# Tuning an antibody Fv against a ribonuclease P protein

Target sequence: MKKFAFSRTARLRLKKDFEAVFAEARKTITSDLVMWHSGGDAEKKIGLMVSKKTGGAVQRNRLKRLLREAFRLSKDELKGSARLIIYPKAGCAIKNLAQARTALDTIWHKARLKK

Starting Fv: VH: QVQLVQSGAEVKKPGSSVKVSCKASGYTFTKNSIHWVRQAPGQGLEWIGYIYPGDSDTEYNQKFKDKATITADESTNTAYMELSSLRSEDTAVYYCARDVLSFDYWGQGTLVTVSS VL: DIQMTQSPSTLSASVGDRVTITCSASSSNDLVHWYQQKPGKAPKLLIYTVSNLASGVPARFSGSGSGTEFTLTISSLQPDDFATYYCHQGVDPPYTFGQGTKVEVK

Structure prediction before any mutation:
Amino acid sequence: MKKFAFSRTARLRLKKDFEAVFAEARKTITSDLVMWHSGGDAEKKIGLMVSKKTGGAVQRNRLKRLLREAFRLSKDELKGSARLIIYPKAGCAIKNLAQARTALDTIWHKARLKK
Amino acid sequence: QVQLVQSGAEVKKPGSSVKVSCKASGYTFTKNSIHWVRQAPGQGLEWIGYIYPGDSDTEYNQKFKDKATITADESTNTAYMELSSLRSEDTAVYYCARDVLSFDYWGQGTLVTVSS
Amino acid sequence: DIQMTQSPSTLSASVGDRVTITCSASSSNDLVHWYQQKPGKAPKLLIYTVSNLASGVPARFSGSGSGTEFTLTISSLQPDDFATYYCHQGVDPPYTFGQGTKVEVK
């Protein structure tokens, strides 16, 4: 499923894009996730850092899809522009879309990014 | 270009307090966390806590929760750490560091000596 | 808390040697960083997120590893490299450091 043409502009794509966020970012940590966020252009964007030690390729790709879909469905709840990098921690409990949305909501609230 | 410049060395008596400053330049002060790290003589590095100056959010290592108070002043781009009820084991060099992905820039350190 | 254990604690080496320092984390993570510290000076970032060389750091330094095991390598030790090295995790507070590895003249 290419869900709703997840926009290339909604995705941090390359090393330089991640480096731009890491030049000026707030780090926030919850039980499941580490997040860096910074201001950016008008479109809200997400990058994912999923460790090979999180699981096999199938498990990693599923986690990426869940987080991207959760972001797509929830991003209008964010203040202003935001560039996010999400790192799921070892032992992350996210197994379905509802859990992914809750995990994003929790870390966004802690980072004071919610409208 | 990023610089963190700390206040000078302090000699204090047990039971007193000290406030160490860390003045930031070369970046937007409110958009990165400042962390405090200590190093006792001949010892390793130990994380104390941080502040996000943009909204004054703080988090402390539980070991230092009742010892250290971290604040920031946006108008002067300066973070502070106050150590209370000083004891001889609080003698250490105290560093501030900017955190984004890692501690990429460090202050020069402030030696706090607690002796009677 | 994630504990970071370095090995060895002290390493005697000569200029030109290949030096390897290891760091073991008590739980899996990929946000491991390496710092160099010389006496009387602040730590200096060498390697961030396991293997990325920090700006201005000589190419003889490299990092590797994954999961719980990480290494810092100096391919040909120079006089400027005699120092203490620390690994560090940025995943869970408290953000713990390894106990340090002192690299000293043989």

The target is the ribonuclease P protein component from an unclassified Elusimicrobiota bacterium. The site combines helix residues F22 and A23, strand residues R26, K27, I29, V34, W36 and Y87, and loop residues including E24, A25, S51, K53, K89 and R112. It thus mixes positive charges with aromatic and aliphatic surfaces.

H: and L: mark the binder's heavy and light chains, each numbered sequentially, and unprefixed residues belong to the target. Every binding verdict rests on predicted structures, so both are computed rather than measured. Each step mutates the running best and is compared with it.

## Step 1

L:S28 in CDR-L1 grazes K53 and A90. In CDR-L3, L:G90 hydrogen-bonds to K27 through its backbone, L:P93 rests on I29, and L:Y95 lies against K27 and I29. What is the expected binding outcome of L:S28E/L:G90P/L:P93Y/L:Y95R?

Probably improved binding, and this becomes the running best. L:E28 leans on K53, L:P90 keeps the backbone bond, and L:Y93 covers I29. L:R95, however, puts a like charge near K27. No single mutation can take the credit.

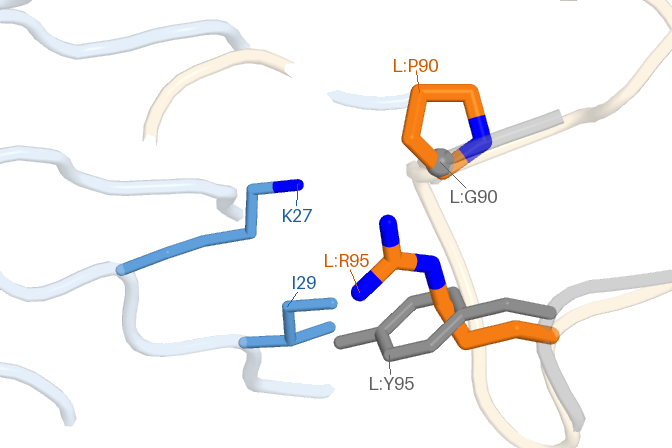
L:G90P and L:Y95R near K27 and I29, with old side chains gray, new ones orange and target residues blue. Here and below, any dashes link polar atoms that lie close in one sampled model; only those that persist from model to model count as bonds in the text.

## Step 2

H:N32 in CDR-H1 now only brushes E24 and A25, as L:N29 in CDR-L1 does Y87. What is the predicted consequence of H:N32H/L:N29P?

Decline, and a steep one. No reliable pose emerges. Such faint contacts do not explain it, though proline may distort CDR-L1.

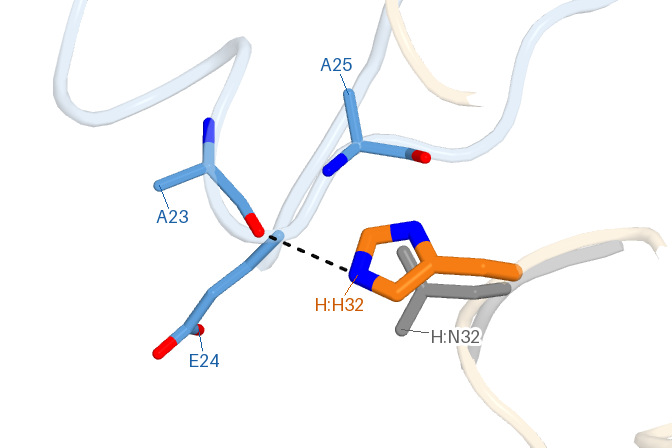
H:N32H near A23, E24 and A25.

## Step 3

H:D99 in CDR-H3 forms a salt bridge with K27. Is H:D99S predicted to compromise recognition of the target?

Yes, severely, and the complex cannot be placed with confidence. Serine removes a negative charge that may matter especially while L:R95 crowds K27.

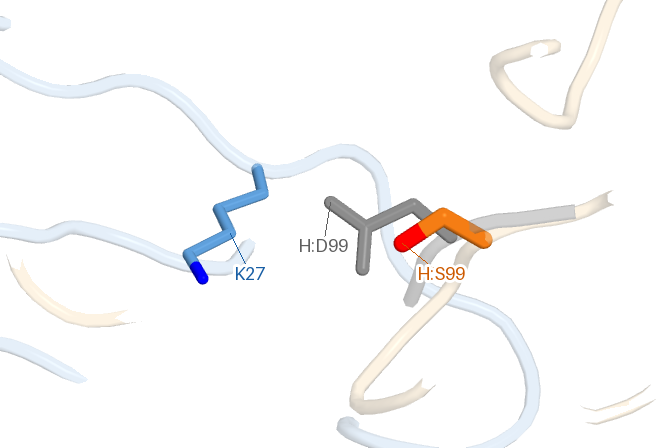
H:D99S near K27.

## Step 4

L:V91 in CDR-L3 sits against Y87. Is it true that L:V91N would be expected to impair recognition?

True, and greatly. Asparagine only skims I29, V34, Y87 and K89. L:D30 also loses its backbone bond to Y87, and L:L31 leaves W36. A polar amide probably suits this largely hydrophobic patch poorly.

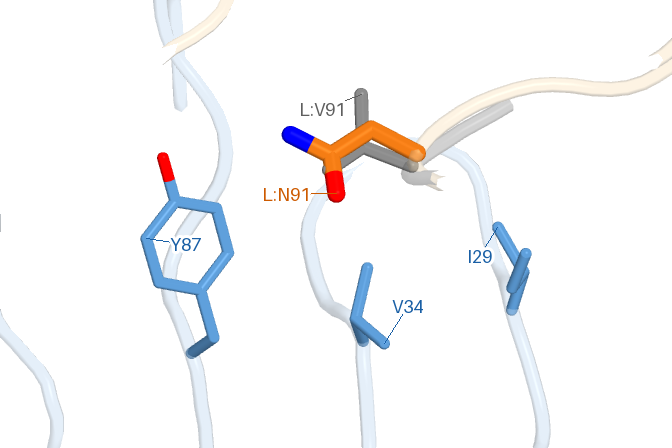
L:V91N near I29, V34 and Y87.

## Step 5

H:D99 pairs with K27, and L:E28 leans on K53. Can H:D99E/L:E28S be regarded as beneficial for modelled engagement?

No, it is about neutral, and the running best stands. Glutamate preserves the salt bridge, while serine returns to grazing K53 and A90. Both mutations may be harmless, or their effects may cancel.

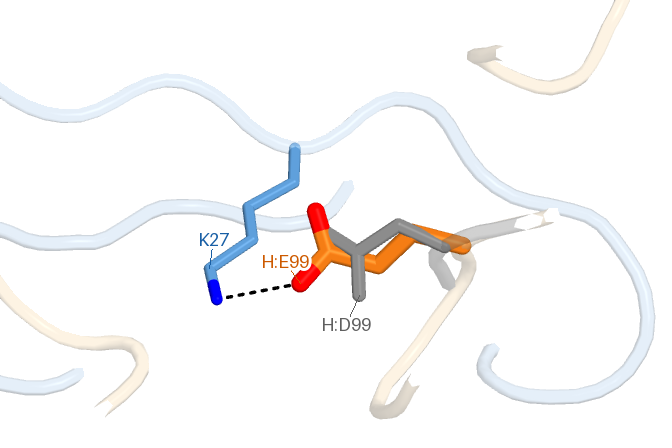
H:D99E near K27.

## Step 6

L:P90 bonds to K27 through its backbone, and L:V91 touches Y87. What is the expected binding outcome of L:P90S/L:V91I?

Probably diminished binding. Serine adds hydrogen bonding to K27, and isoleucine reaches K89 as well as Y87. Yet H:D99 loses its salt bridge and H:V100 leaves A25, so local gains may come at a cost to CDR-H3.

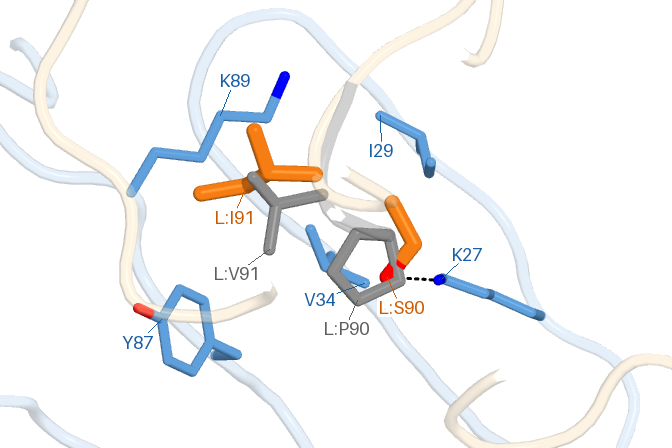
L:P90S and L:V91I near K27, I29, V34, Y87 and K89.

## Step 7

H:D55 in CDR-H2 pairs with R26 and R112, while H:V100 contacts F22, A25 and W36. L:D30 hydrogen-bonds to S51 and Y87, and L:D92 pairs with K89. What verdict describes the predicted effect of H:D55W/H:V100L/L:D30V/L:D92W?

Decline, a large one, with no dependable pose. Trading acids for hydrophobic side chains plausibly hurts on so basic a surface, but the blame cannot be apportioned.

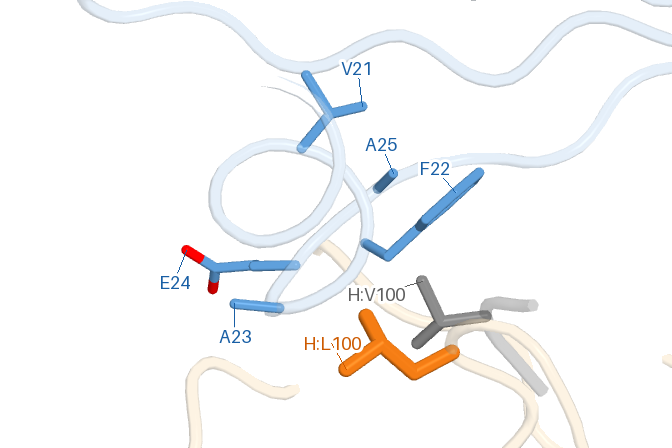
H:V100L near F22, A23, E24 and A25, with the variant laid onto the earlier design's pose.

## Step 8

H:T28 hydrogen-bonds to E24, and H:D55 pairs with R26 and R112. H:L101 contacts F22, W36 and K27, and L:Y93 covers I29. Does H:T28H/H:D55R/H:L101I/L:Y93D compromise predicted recognition?

Yes, badly, leaving the pose uncertain. An arginine facing R26 and R112 invites repulsion, and aspartate is a poor partner for I29, although neither is tested alone.

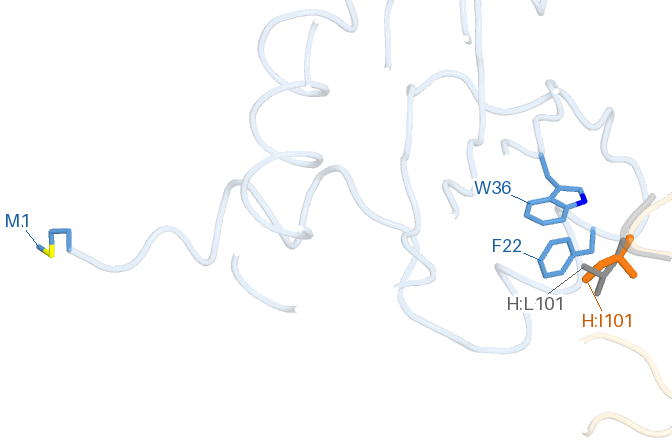
H:L101I near F22 and W36.

## Step 9

L:R95 lies close to K27. Is it true that L:R95Y would be predicted to impair recognition?

Not true. Recognition is expected to improve, making this the running best. The restored tyrosine hydrogen-bonds to K27 and presumably relieves repulsion, outweighing the loss of H:D99's salt bridge. Step 1 therefore seems to gain despite its arginine.

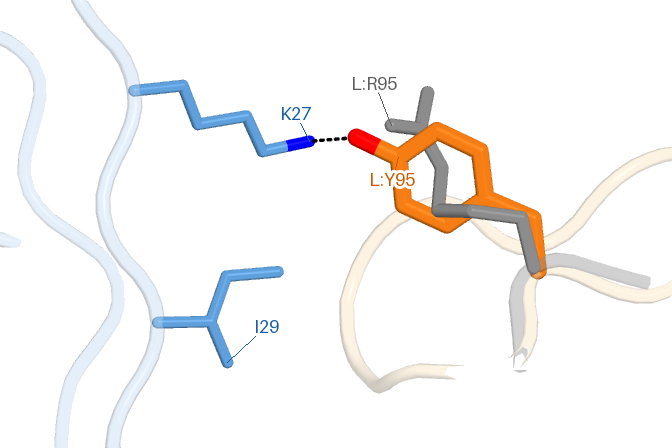
L:R95Y near K27 and I29.

## Step 10

H:K31 rests on E24 and H:Y52 on R26. H:D55 pairs with R26 and R112, and L:D92 with K89. Can H:K31D/H:Y52Q/H:D55Q/L:D92Q be considered beneficial for predicted engagement?

No, it is strongly detrimental. H:D31 brings negative charge near E24. H:Q52 still touches R26, but H:Q55 merely lies against R112, and L:Q92 scarcely reaches K89. H:D57 switches from R26 to R112, and H:D99 regains K27. Poorer charge matching overall is the likely cause.

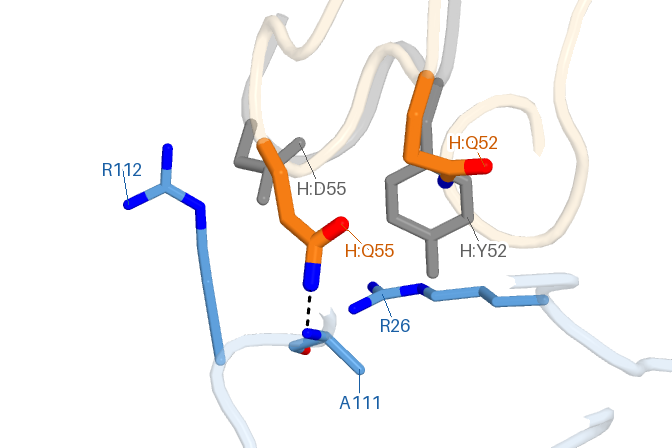
H:Y52Q and H:D55Q near R26, A111 and R112.

## Step 11

L:D30 hydrogen-bonds to S51 and, through its backbone, to Y87, while L:D92 pairs with K89. What is the expected binding outcome of L:D30Y/L:D92W?

Probably much diminished binding, with no trustworthy pose. Bulky aromatics may crowd these polar contacts, and tryptophan cannot form a salt bridge. As in step 7, both acids go together, so their roles remain entangled.

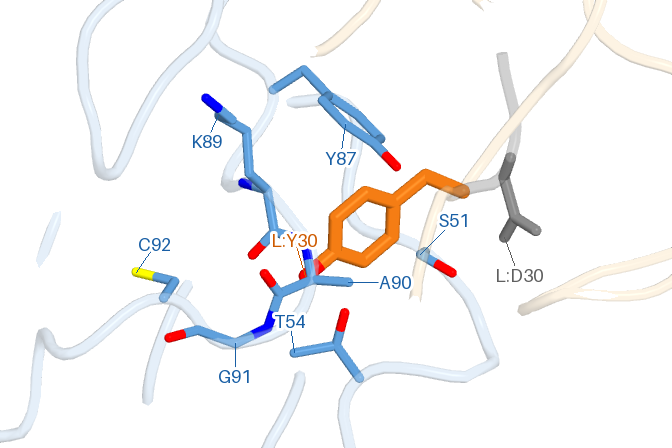
L:D30Y near S51, Y87 and K89, with the variant laid onto the earlier design's pose.

## Step 12

H:E59 in CDR-H2 just reaches K110. What is the modelled binding consequence of H:E59D?

None, essentially, so the running best stays. The shorter aspartate has no stable contact with the target, suggesting that the fringe contact contributes little.

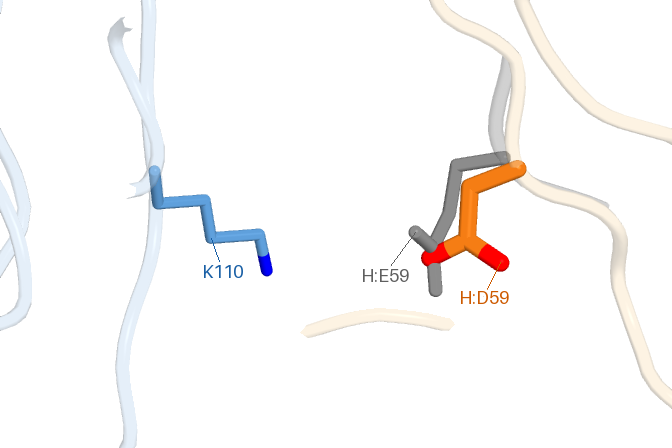
H:E59D near K110.

## Step 13

L:D92 lies against K89 and forms a salt bridge with it. Is L:D92E expected to compromise recognition?

No, recognition is about the same, and the mutation is not kept. Glutamate retains the bridge, probably because the flexible lysine accommodates either length of acid.

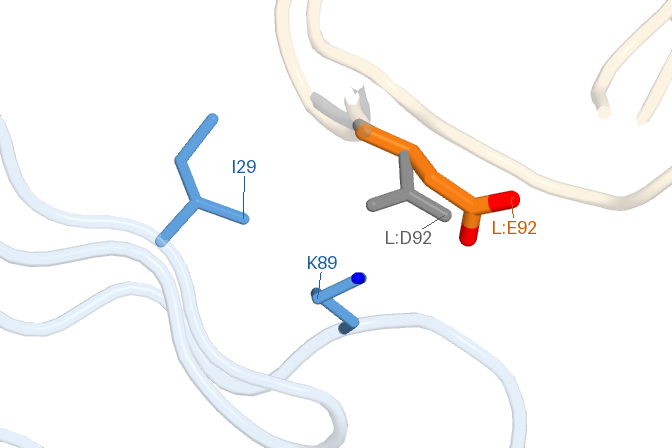
L:D92E near I29 and K89.

## Step 14

L:P90 engages K27 through its backbone. Is it true that L:P90L would impair modelled recognition?

True, recognition is predicted to suffer. The backbone bond survives, H:D99 regains its bridge, and L:L31 reaches V34, while L:D30 shifts its packing from S51 to Y87. These contacts do not clearly explain the drop.

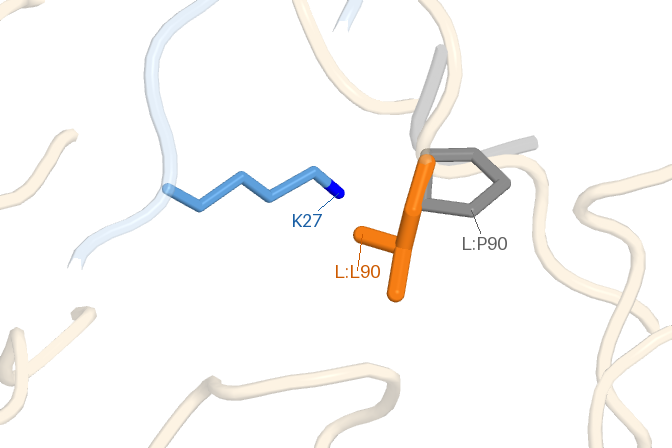
L:P90L near K27.

## Step 15

H:D99 has only slight contact with K27, and L:P90 holds its backbone bond to the same lysine. Can H:D99E/L:P90N be regarded as beneficial for predicted engagement?

Yes, and it becomes the running best. H:E99 forms a salt bridge with K27, and L:N90 keeps the backbone bond. H:N32 and L:D30 gain hydrogen bonds to A23 and Y87, respectively, although H:V100 loses A25 and W36. Glutamate's reach may help, but step 5, which also includes it, is neutral, so asparagine or the restored L:Y95 may matter too.

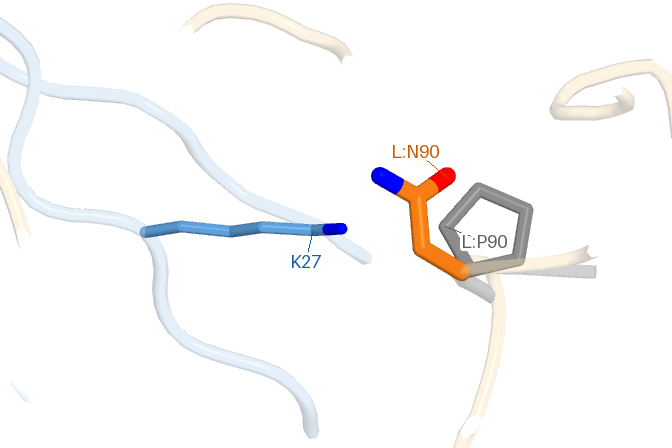
L:P90N near K27.

## Step 16

H:Y52 lies against R26, and L:V91 against Y87. What is the expected binding outcome of H:Y52Q/L:V91M?

Probably far weaker binding. Both new residues keep those partners, but the pose moves. H:K31 loses its packing on E24, H:N32 its bond to A23, and H:D57 its packing on R26. The tyrosine ring, the compact valine or both may help seat the Fv.

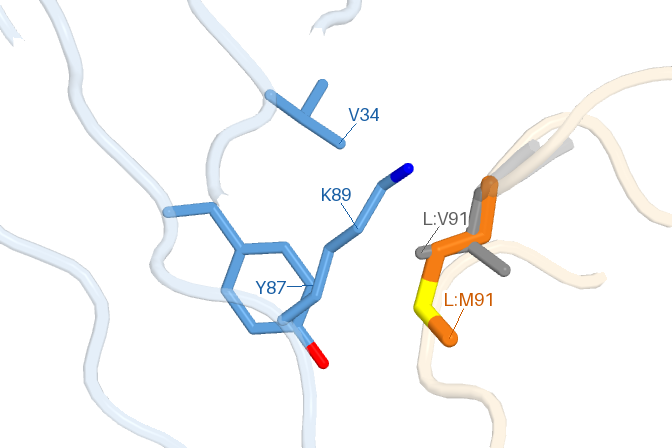
L:V91M near V34, Y87 and K89.

## Step 17

H:K31 touches E24 and shares a backbone bond with A25, while H:N32 bonds to A23's backbone. H:D57 pairs with R26, and H:L101 rests on F22 and W36. What verdict describes the predicted effect of H:K31S/H:N32Y/H:D57E/H:L101M?

Decline. H:Y32, H:E57 and H:M101 preserve the main interactions, and the tyrosine also touches E24, but H:S31 only brushes A25. Losing the lysine's contacts is a plausible, unproven cause.

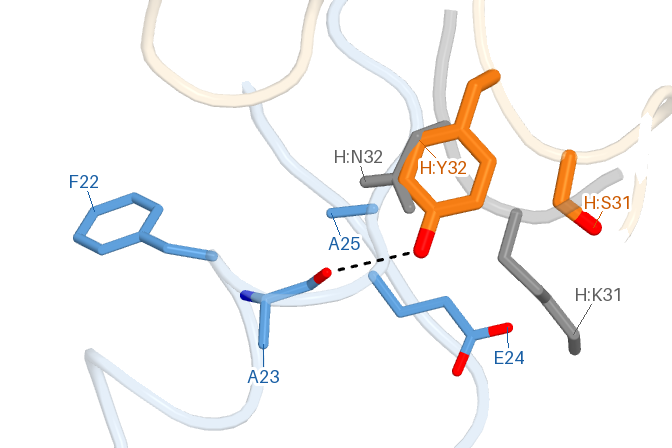
H:K31S and H:N32Y near F22, A23, E24 and A25.

## The resulting design

The best design overall comes from step 15. It carries H:D99E/L:S28E/L:G90N/L:P93Y relative to the start and is predicted to bind far better, with a confidently modelled interface.

Final Fv: VH: QVQLVQSGAEVKKPGSSVKVSCKASGYTFTKNSIHWVRQAPGQGLEWIGYIYPGDSDTEYNQKFKDKATITADESTNTAYMELSSLRSEDTAVYYCAREVLSFDYWGQGTLVTVSS VL: DIQMTQSPSTLSASVGDRVTITCSASSENDLVHWYQQKPGKAPKLLIYTVSNLASGVPARFSGSGSGTEFTLTISSLQPDDFATYYCHQNVDYPYTFGQGTKVEVK

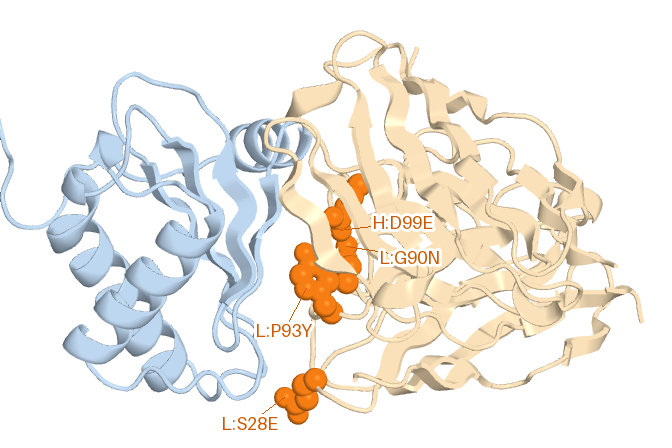
The final complex, with the target pale blue, the binder pale orange and side chains that differ from the start as orange spheres.

## What the target wants

The predictions favor acids facing the basic residues: H:D55 and H:D57 at R26, H:D55 also at R112, H:E99 at K27, and aspartate or glutamate at L:92 for K89. K27 also suits the hydroxyl of L:Y95 and a backbone bond from L:90, where asparagine is retained.

They favor hydrophobic cover from H:V100 and H:L101 on F22, H:L101 and L:L31 on W36, L:Y93 on I29, and compact L:V91 on Y87. H:Y52 against R26, L:D30 bonded to S51 and Y87, and H:K31 and H:N32 along A23 to A25 complete the interface, though these are only ever changed in combinations.

Single mutations argue against serine at H:99, leucine at L:90, asparagine at L:91 and arginine at L:95. Combined mutations warn against stripping the interface of its acids or placing like charges together.